Reshaping a nanobody against a Selenomonas PF13711 domain protein

The target was a PF13711 domain protein from Selenomonas, and the sequence used may cover only one domain of it. The binder was a 121-residue nanobody.

Target sequence: MVKSLPTWGELFGYRLFFWSNENDEPVHIHVCKGVPTPNATKIWIPPTGNPIVAHNHSGIPTKDLNRLLKGIAANKESIVYSWYQHFGRL

Starting nanobody: QVQLQESGGGLVQPGGSLRLSCAASGRTSGIILMSWFRQAPGKEREFVAVALVLSGRTFYADSVQGRFTVSRDDAKNTVYLQMNSLKPEDTAVYYCAILKAGGPFLYDDYWGQGTQVTVSS

Predicted starting complex, target first:
């Protein structure tokens, strides 16, 4: 059986994905262009309010990051559903 | 704290139908999604269906796609699972679950006690 990196989808040419995270970290999603790297931008997805940039170590340009934050907010339910499907709790 | 109560399980012949209900009570604000899972004897619990609360989108396990339908009451506190064309492999305890806001950055999940569905000729 081939394991693949859990991927939610794409927005504006960026891949939105989860690392194989087995900790009890708050819900978040990573964003990259091309091949995922350990410094992929990390965005917290709180149950209320807007998504929060945890870090942008991969250097996504501000204009793109702002579009991504709006797209993530609009897709919050689906992203949270995918998080819990990946970790097997819901 | 949320309490979930499933109902509607029972014994049915192959090809039959059942409708499961799950009523949520208690602190029900902030529910994000409502799901159905099932667990057959000797097997791991598996996902069946989900309804996303705000968008109304639904998703299904491949094994039930086209046969099962999840829906919600307009009152937002009850989720249903309509199960048609039932097969013996659908025999399981069916659980309702919800995910809701649990804190500034946290989500909490809640589970019902389960209801037995038995499909037998």
């Amino acid at each position: 059986m081939v394991k693949s990196l859990p991927t939610w989808g794409e927005l504006f040419g960026y891949r939105l994905f989860f690392w194989s995270n087995e900790n009890d970290e708050p819900v978040h999603i990573h964003v990259c262009k091309g091949v995922p790297t350990p410094n992929a931008t990390k965005i917290w997805i709180p149950p209320t309010g807007n998504p929060i940039v945890a870090h942008n170590h991969s250097g996504i340009p501000t204009k793109d990051l702002n579009r991504l934050l709006k797209g993530i907010a609009a897709n919050k339910e689906s992203i949270v559903y995918s998080w819990y499907q990946h970790f097997g709790r819901l | 704290q949320v309490q979930l109560q499933e109902s509607g399980g029972g014994l049915v012949q192959p090809g039959g139908s059942l409708r499961l209900s799950c009523a949520a009570s208690g602190r029900t604000s902030g529910i994000i999604l409502m799901s159905w899972f099932r667990q057959a004897p000797g097997k791991e619990r598996e996902f069946v269906a989900v309804a996303l609360v705000l968008s109304g989108r639904t998703f299904y396990a491949d094994s039930v796609q086209g046969r099962f339908t999840v829906s919600r009451d307009d009152a937002k506190n009850t989720v249903y699972l309509q199960m048609n064309s039932l097969k013996p492999e659908d025999t399981a305890v069916y659980y309702c679950a919800i995910l809701k806001a649990g804190g500034p950055f946290l989500y909490d999940d809640y589970w019902g006690q389960g209801t037995q569905v038995t499909v037998s000729s």

The site combined a helical face of the target (K76 to Q85), loop stretches around P26, P47 and L90, and the strand residues W44 and I52. The starting nanobody met the helix largely through CDR2 and reached the proline-bearing loops with CDR3. Residues are numbered sequentially along each chain, with no antibody scheme.

Every structure and binding outcome here was computed, not measured. Each round changed the binder and compared the result with the incumbent, the best design up to that point.

1. The opening changes were L106→V/Y107→S, both in CDR3. L106 grazed target P47, while Y107 lay against target V27, P46, P47, V80 and Y84 and hydrogen-bonded to the backbone of I45 and P46. The pair likely made the nanobody a far looser binder than the incumbent. No reliable pose emerged. Serine is too short to replace a ring that fills a nonpolar pocket and bonds to its edge, a plausible cause, though the valine may have contributed.

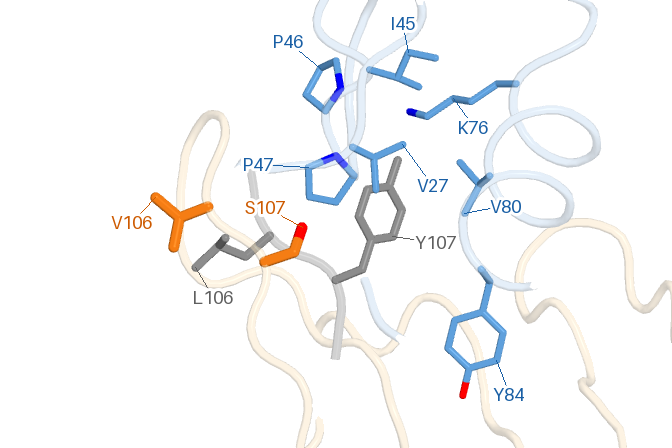
Y107→S/L106→V near target V27, I45, P46, P47, V80 and Y84, with old side chains in gray, new ones in orange and target residues in blue. Here and below, any dashes link polar atoms that lie close in one sampled model; a bond that most other predictions lack is treated as absent in the text.

2. R57→H replaced a CDR2 arginine that only brushed target S78. The mutant was classed as affinity-neutral by prediction, and the incumbent stayed. Histidine made no lasting contact with the target, which suggested that the arginine had contributed little.

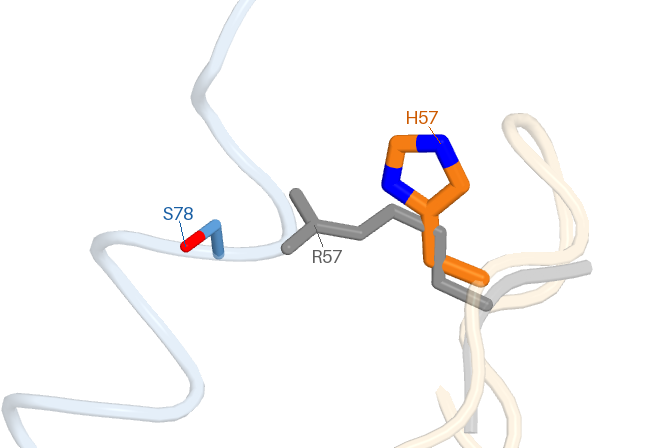
R57→H beside target S78.

3. V50→Y/R57→Q altered two CDR2 residues: V50 rested against target Y81, and R57 skimmed S78. With these in place, the target was predicted to be engaged far worse than by the incumbent. The variant could not be placed with confidence. Since position 57 had just tolerated a change, suspicion fell on the tyrosine, which may have been too bulky for the space beside Y81.

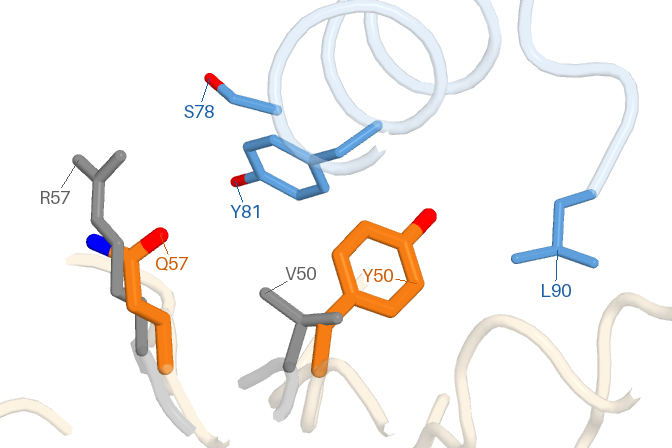
V50→Y/R57→Q with target S78, Y81 and L90.

4. In L33→Y/Y107→V, the CDR1 leucine had leaned on target Y81, and the tyrosine had occupied its pocket between the target's loops and helix. Binding was modelled for the pair, which hurt it badly. There was no dependable pose to inspect. Valine is nonpolar but lacks tyrosine's reach and hydroxyl, and a ring at 33 might have crowded Y81. Either could explain the drop.

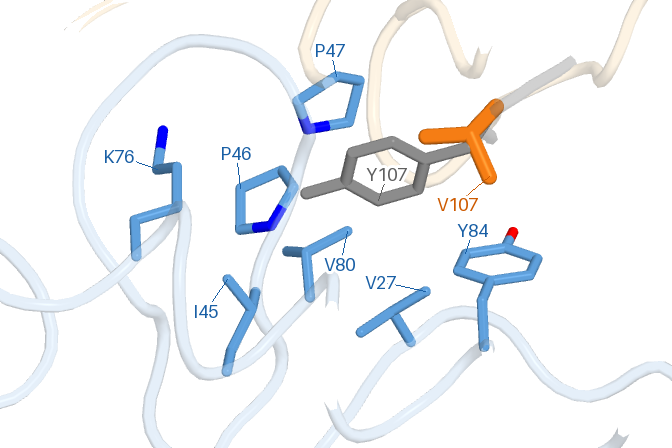
Y107→V, laid onto the earlier design's pose, among target V27, I45, P46, P47, V80 and Y84.

5. I32→L/A101→P changed a CDR1 residue in slight contact with target E77 and a CDR3 residue set against target P47. Here, predicted binding got better, and the variant became the incumbent. L32 lightly touched target K76 and E77, while P101 kept P47 and added T48. Proline offers more nonpolar surface and restricts the backbone, so it may have steadied CDR3, but the two changes shared the credit.

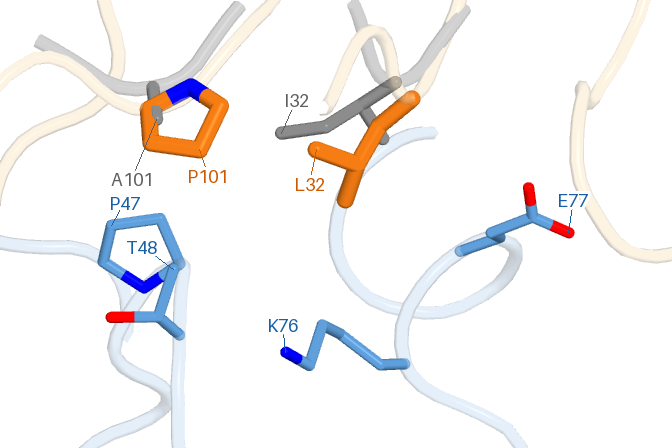
A101→P/I32→L with target P47, T48, K76 and E77.

6. Next came F105→W/L106→Y in CDR3. F105 nestled against target P26, W44 and I52, and L106 was at the fringe of P47. The pair likely made a tighter binder and was carried forward. W105 kept the same three partners, while Y106 met target P26 and hydrogen-bonded to the backbone of D24. Elsewhere, binder L52 gained target S78, P101 lost T48, and Y107 lost its nonpolar contact with P46. Fuller coverage of the surface around P26 may have supplied the gain.

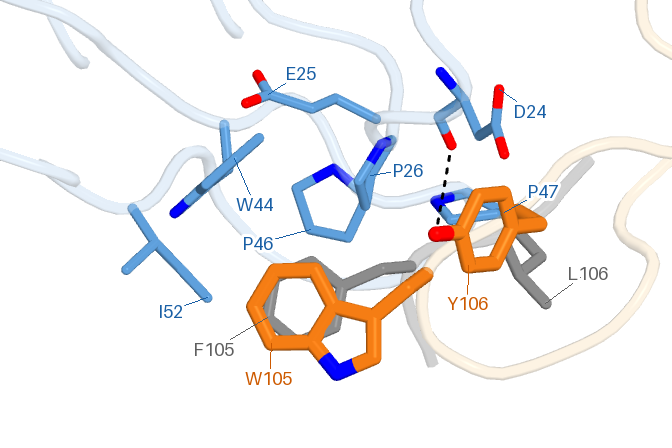
F105→W/L106→Y with target D24, P26, W44, P47 and I52.

7. W105→L/Y106→L replaced both new rings, the tryptophan against target P26, W44 and I52 and the tyrosine at D24 and P26. The computed classification was affinity-neutral, so the rings were retained. L105 contacted target P26 and P46, and L106 contacted P26 without the hydrogen bond. Binder Y107 regained P46, while L52 lost S78. Apparently this patch could be covered in more than one way, and neither the rings nor the D24 bond was essential.

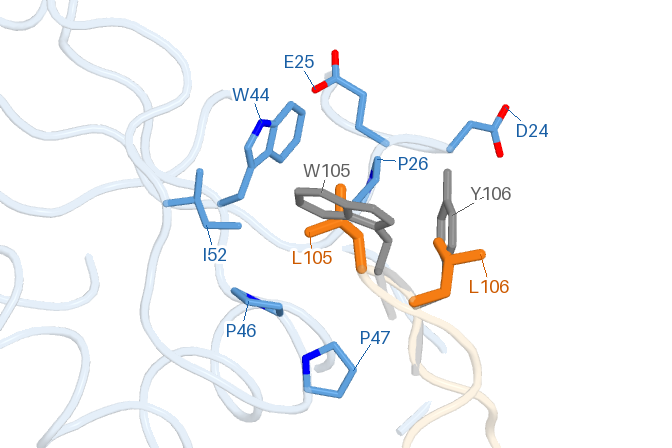
W105→L/Y106→L with target D24, P26, W44, P46 and I52.

8. V50→Y/G103→W enlarged the valine next to target Y81 and a CDR3 glycine that just reached target P47. With both present, the modelled engagement was far poorer than the incumbent's. No trustworthy pose was found. Tyrosine at 50 had now featured in two steep drops, consistent with crowding, although replacing a flexible glycine with tryptophan could also have distorted CDR3.

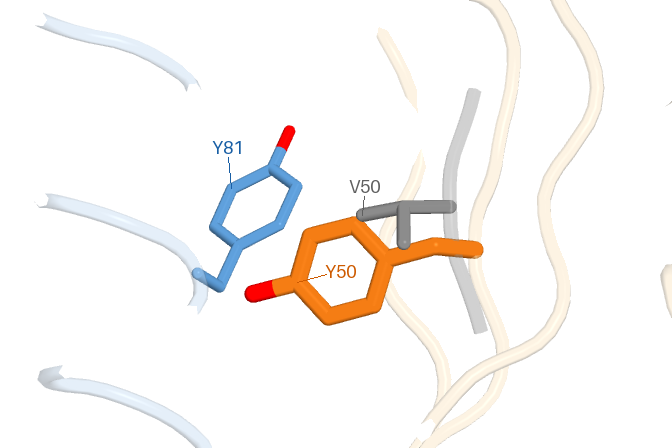
V50→Y beside target Y81.

9. L99→M changed a single CDR3 residue that bridged target Y84 and L90. When binding was computed, the change hurt it, and leucine stayed. M99 held on to Y84 but lost L90. Both side chains are hydrophobic and similar in size, so shape probably mattered: branched leucine could meet two neighbours where the slimmer, more flexible methionine met one.

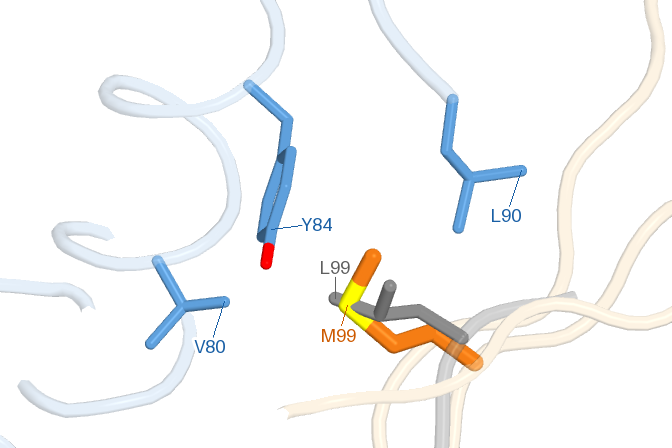
L99→M with target V80, Y84 and L90.

10. Before L32→N/A97→R, the incumbent's L32 had settled against target E77 and V80, and A97, at the base of CDR3, lightly touched target L90. For this pair, predicted binding got much worse. N32 only skimmed its two partners, while R97 pressed against L90. Both changes put polar groups beside hydrophobic target residues, which may have cost more in shedding water than the contacts repaid.

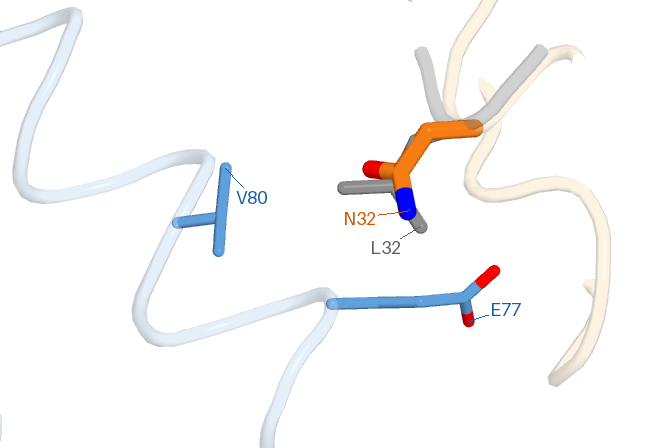
L32→N with target E77 and V80.

11. P101→L/Y106→F replaced the proline against target P47 and the tyrosine that touched P26 and bonded to D24. The pair likely made a much looser binder. L101 contacted target P47 and T48, F106 kept P26 but lost the hydrogen bond, and binder L33 gained target L90. The contacts did not explain so large a drop. Round 7 had lost the same bond harmlessly, so the missing rigidity of proline was the likelier, though unproven, cause.

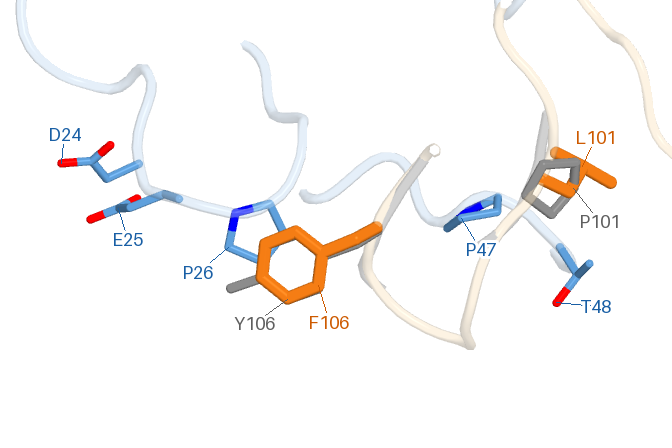
Y106→F/P101→L with target D24, P26, P47 and T48.

12. I98→V/Y107→E paired two CDR3 changes. I98 had marginal contact with target L90, and Y107 now sat against target V27, P47 and V80, still bonded to the I45 and P46 backbone. The mutant was predicted to be strongly affinity-reducing. It yielded no convincing pose. Trimming isoleucine was the milder change, whereas glutamate would have brought a charge into a largely nonpolar pocket.

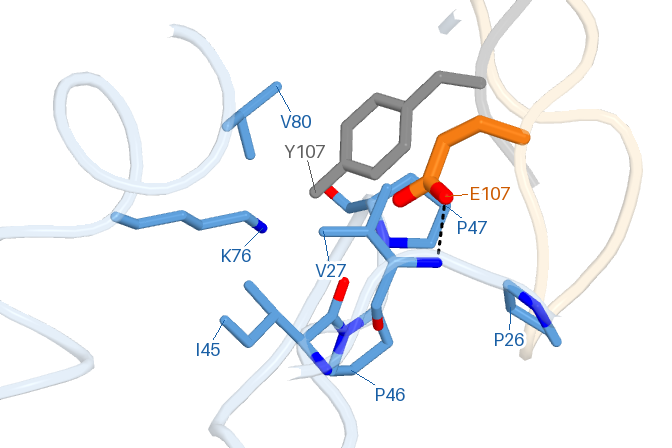
Y107→E among target V27, I45, P46, P47 and V80.

13. W105→M/Y107→D removed the ring lying on target P26, W44 and I52 along with the one beside V27, P47 and V80. With these substitutions, the target was expected to be engaged far less well. The pose was again uncertain. Position 105 had accepted leucine in round 7, so the short, charged aspartate seemed the likelier cause.

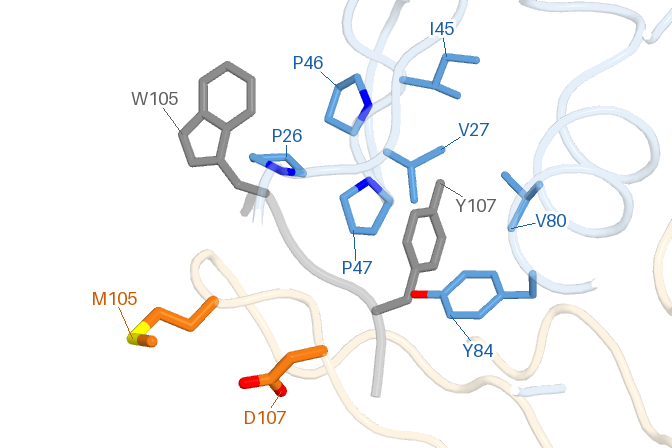
Y107→D/W105→M, laid onto the earlier design's pose, with target P26, V27, I45, P46, P47 and V80.

14. I98→R/Y107→R put arginines in place of the isoleucine bordering target L90 and the tyrosine bonded to the target's I45 and P46 backbone. In the modelling, the pair hurt binding severely. No pose could be trusted. Arginine has length and can donate hydrogen bonds, but its charge probably suited neither hydrophobic setting.

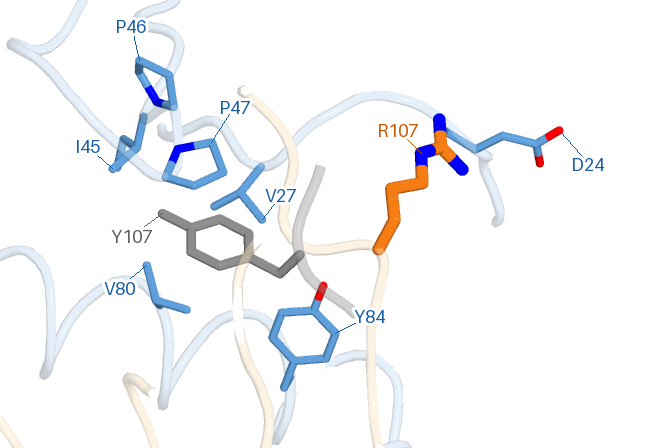
Y107→R, laid onto the earlier design's pose, with target V27, I45, P46, P47, V80 and Y84.

15. D109→A removed a CDR3 aspartate that formed a salt bridge with target R89 and lay against L90. With this change, computed binding got better, and the variant took over as incumbent. A109 lost the salt bridge and only grazed L90, so the contacts alone did not account for the gain. Exposed salt bridges are often worth little, and holding a carboxylate beside a leucine may have cost more than this one returned.

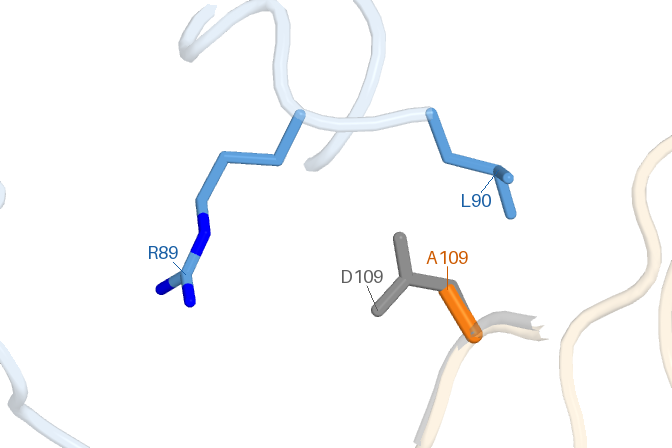
D109→A with target R89 and L90.

16. R57→I revisited the arginine at the edge of target S78. The change likely left the binder neither tighter nor looser, and it was not kept. Like histidine, isoleucine found no steady partner, suggesting that this position lay outside the working interface.

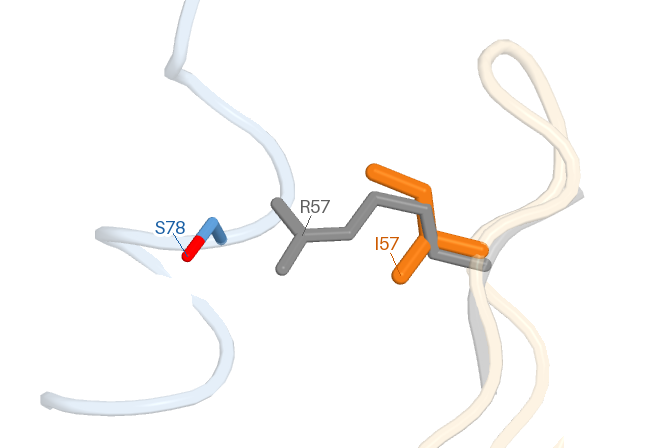
R57→I beside target S78.

17. D108→K reversed the charge of a CDR3 residue with no persistent target contact. It was classified as affinity-neutral in the predictions, and the incumbent stood. K108 likewise stayed clear of the target, although binder Y107 picked up target Y84. The side chain probably faced solvent, where its charge mattered little.

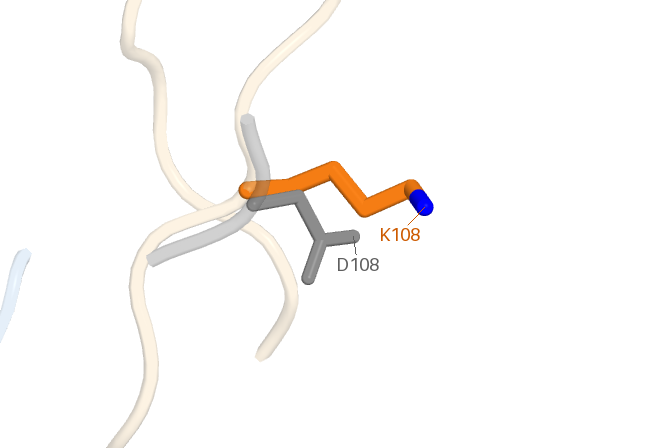
D108→K, with no target residue close enough to be drawn.

The best design was the one from round 15, carrying I32→L/A101→P/F105→W/L106→Y/D109→A. It was predicted to bind far better than the starting nanobody, with moderate confidence in the modelled interface.

Final nanobody: QVQLQESGGGLVQPGGSLRLSCAASGRTSGILLMSWFRQAPGKEREFVAVALVLSGRTFYADSVQGRFTVSRDDAKNTVYLQMNSLKPEDTAVYYCAILKPGGPWYYDAYWGQGTQVTVSS

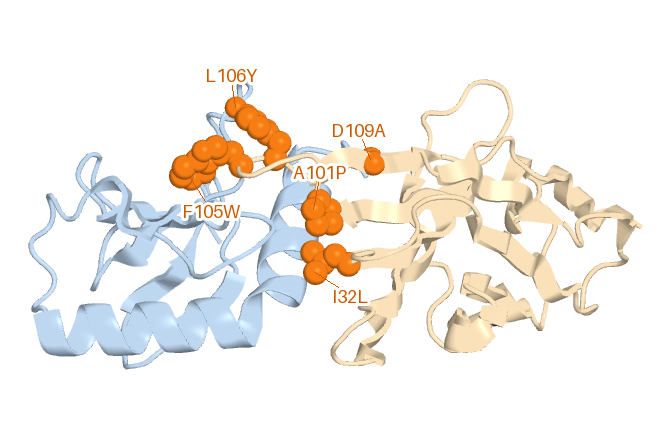
The whole final complex, with the target in pale blue, the binder in pale orange and the side chains that differ from the start as orange spheres.

For this target, the predictions favored close nonpolar contact backed by a few hydrogen bonds. Binder Y107 appeared central, with its ring among target V27, P46, P47 and V80 and its bonds to the I45 and P46 backbone. Every variant that replaced it fell sharply, though each carried a second change. Around target P26, the predictions favored sizeable hydrophobic residues at binder 105 and 106, with tryptophan and tyrosine or two leucines doing about equally well. They also favored leucine at 99 between target Y84 and L90, alanine over aspartate at 109, and the pairing of L32 by the target's helix with P101 against P47.

The rest of the modelled interface was inherited from the start. Binder L33, F47, V50 and F59 surrounded target Y81, residues 53 to 55 hydrogen-bonded to E77, and framework F37 and W111 covered L90. Binder positions 57 and 108 seemed indifferent to the changes tried. The predictions argued against small or charged residues at 107 and methionine at 99, and more tentatively against extra bulk beside target Y81 or added charge near L90.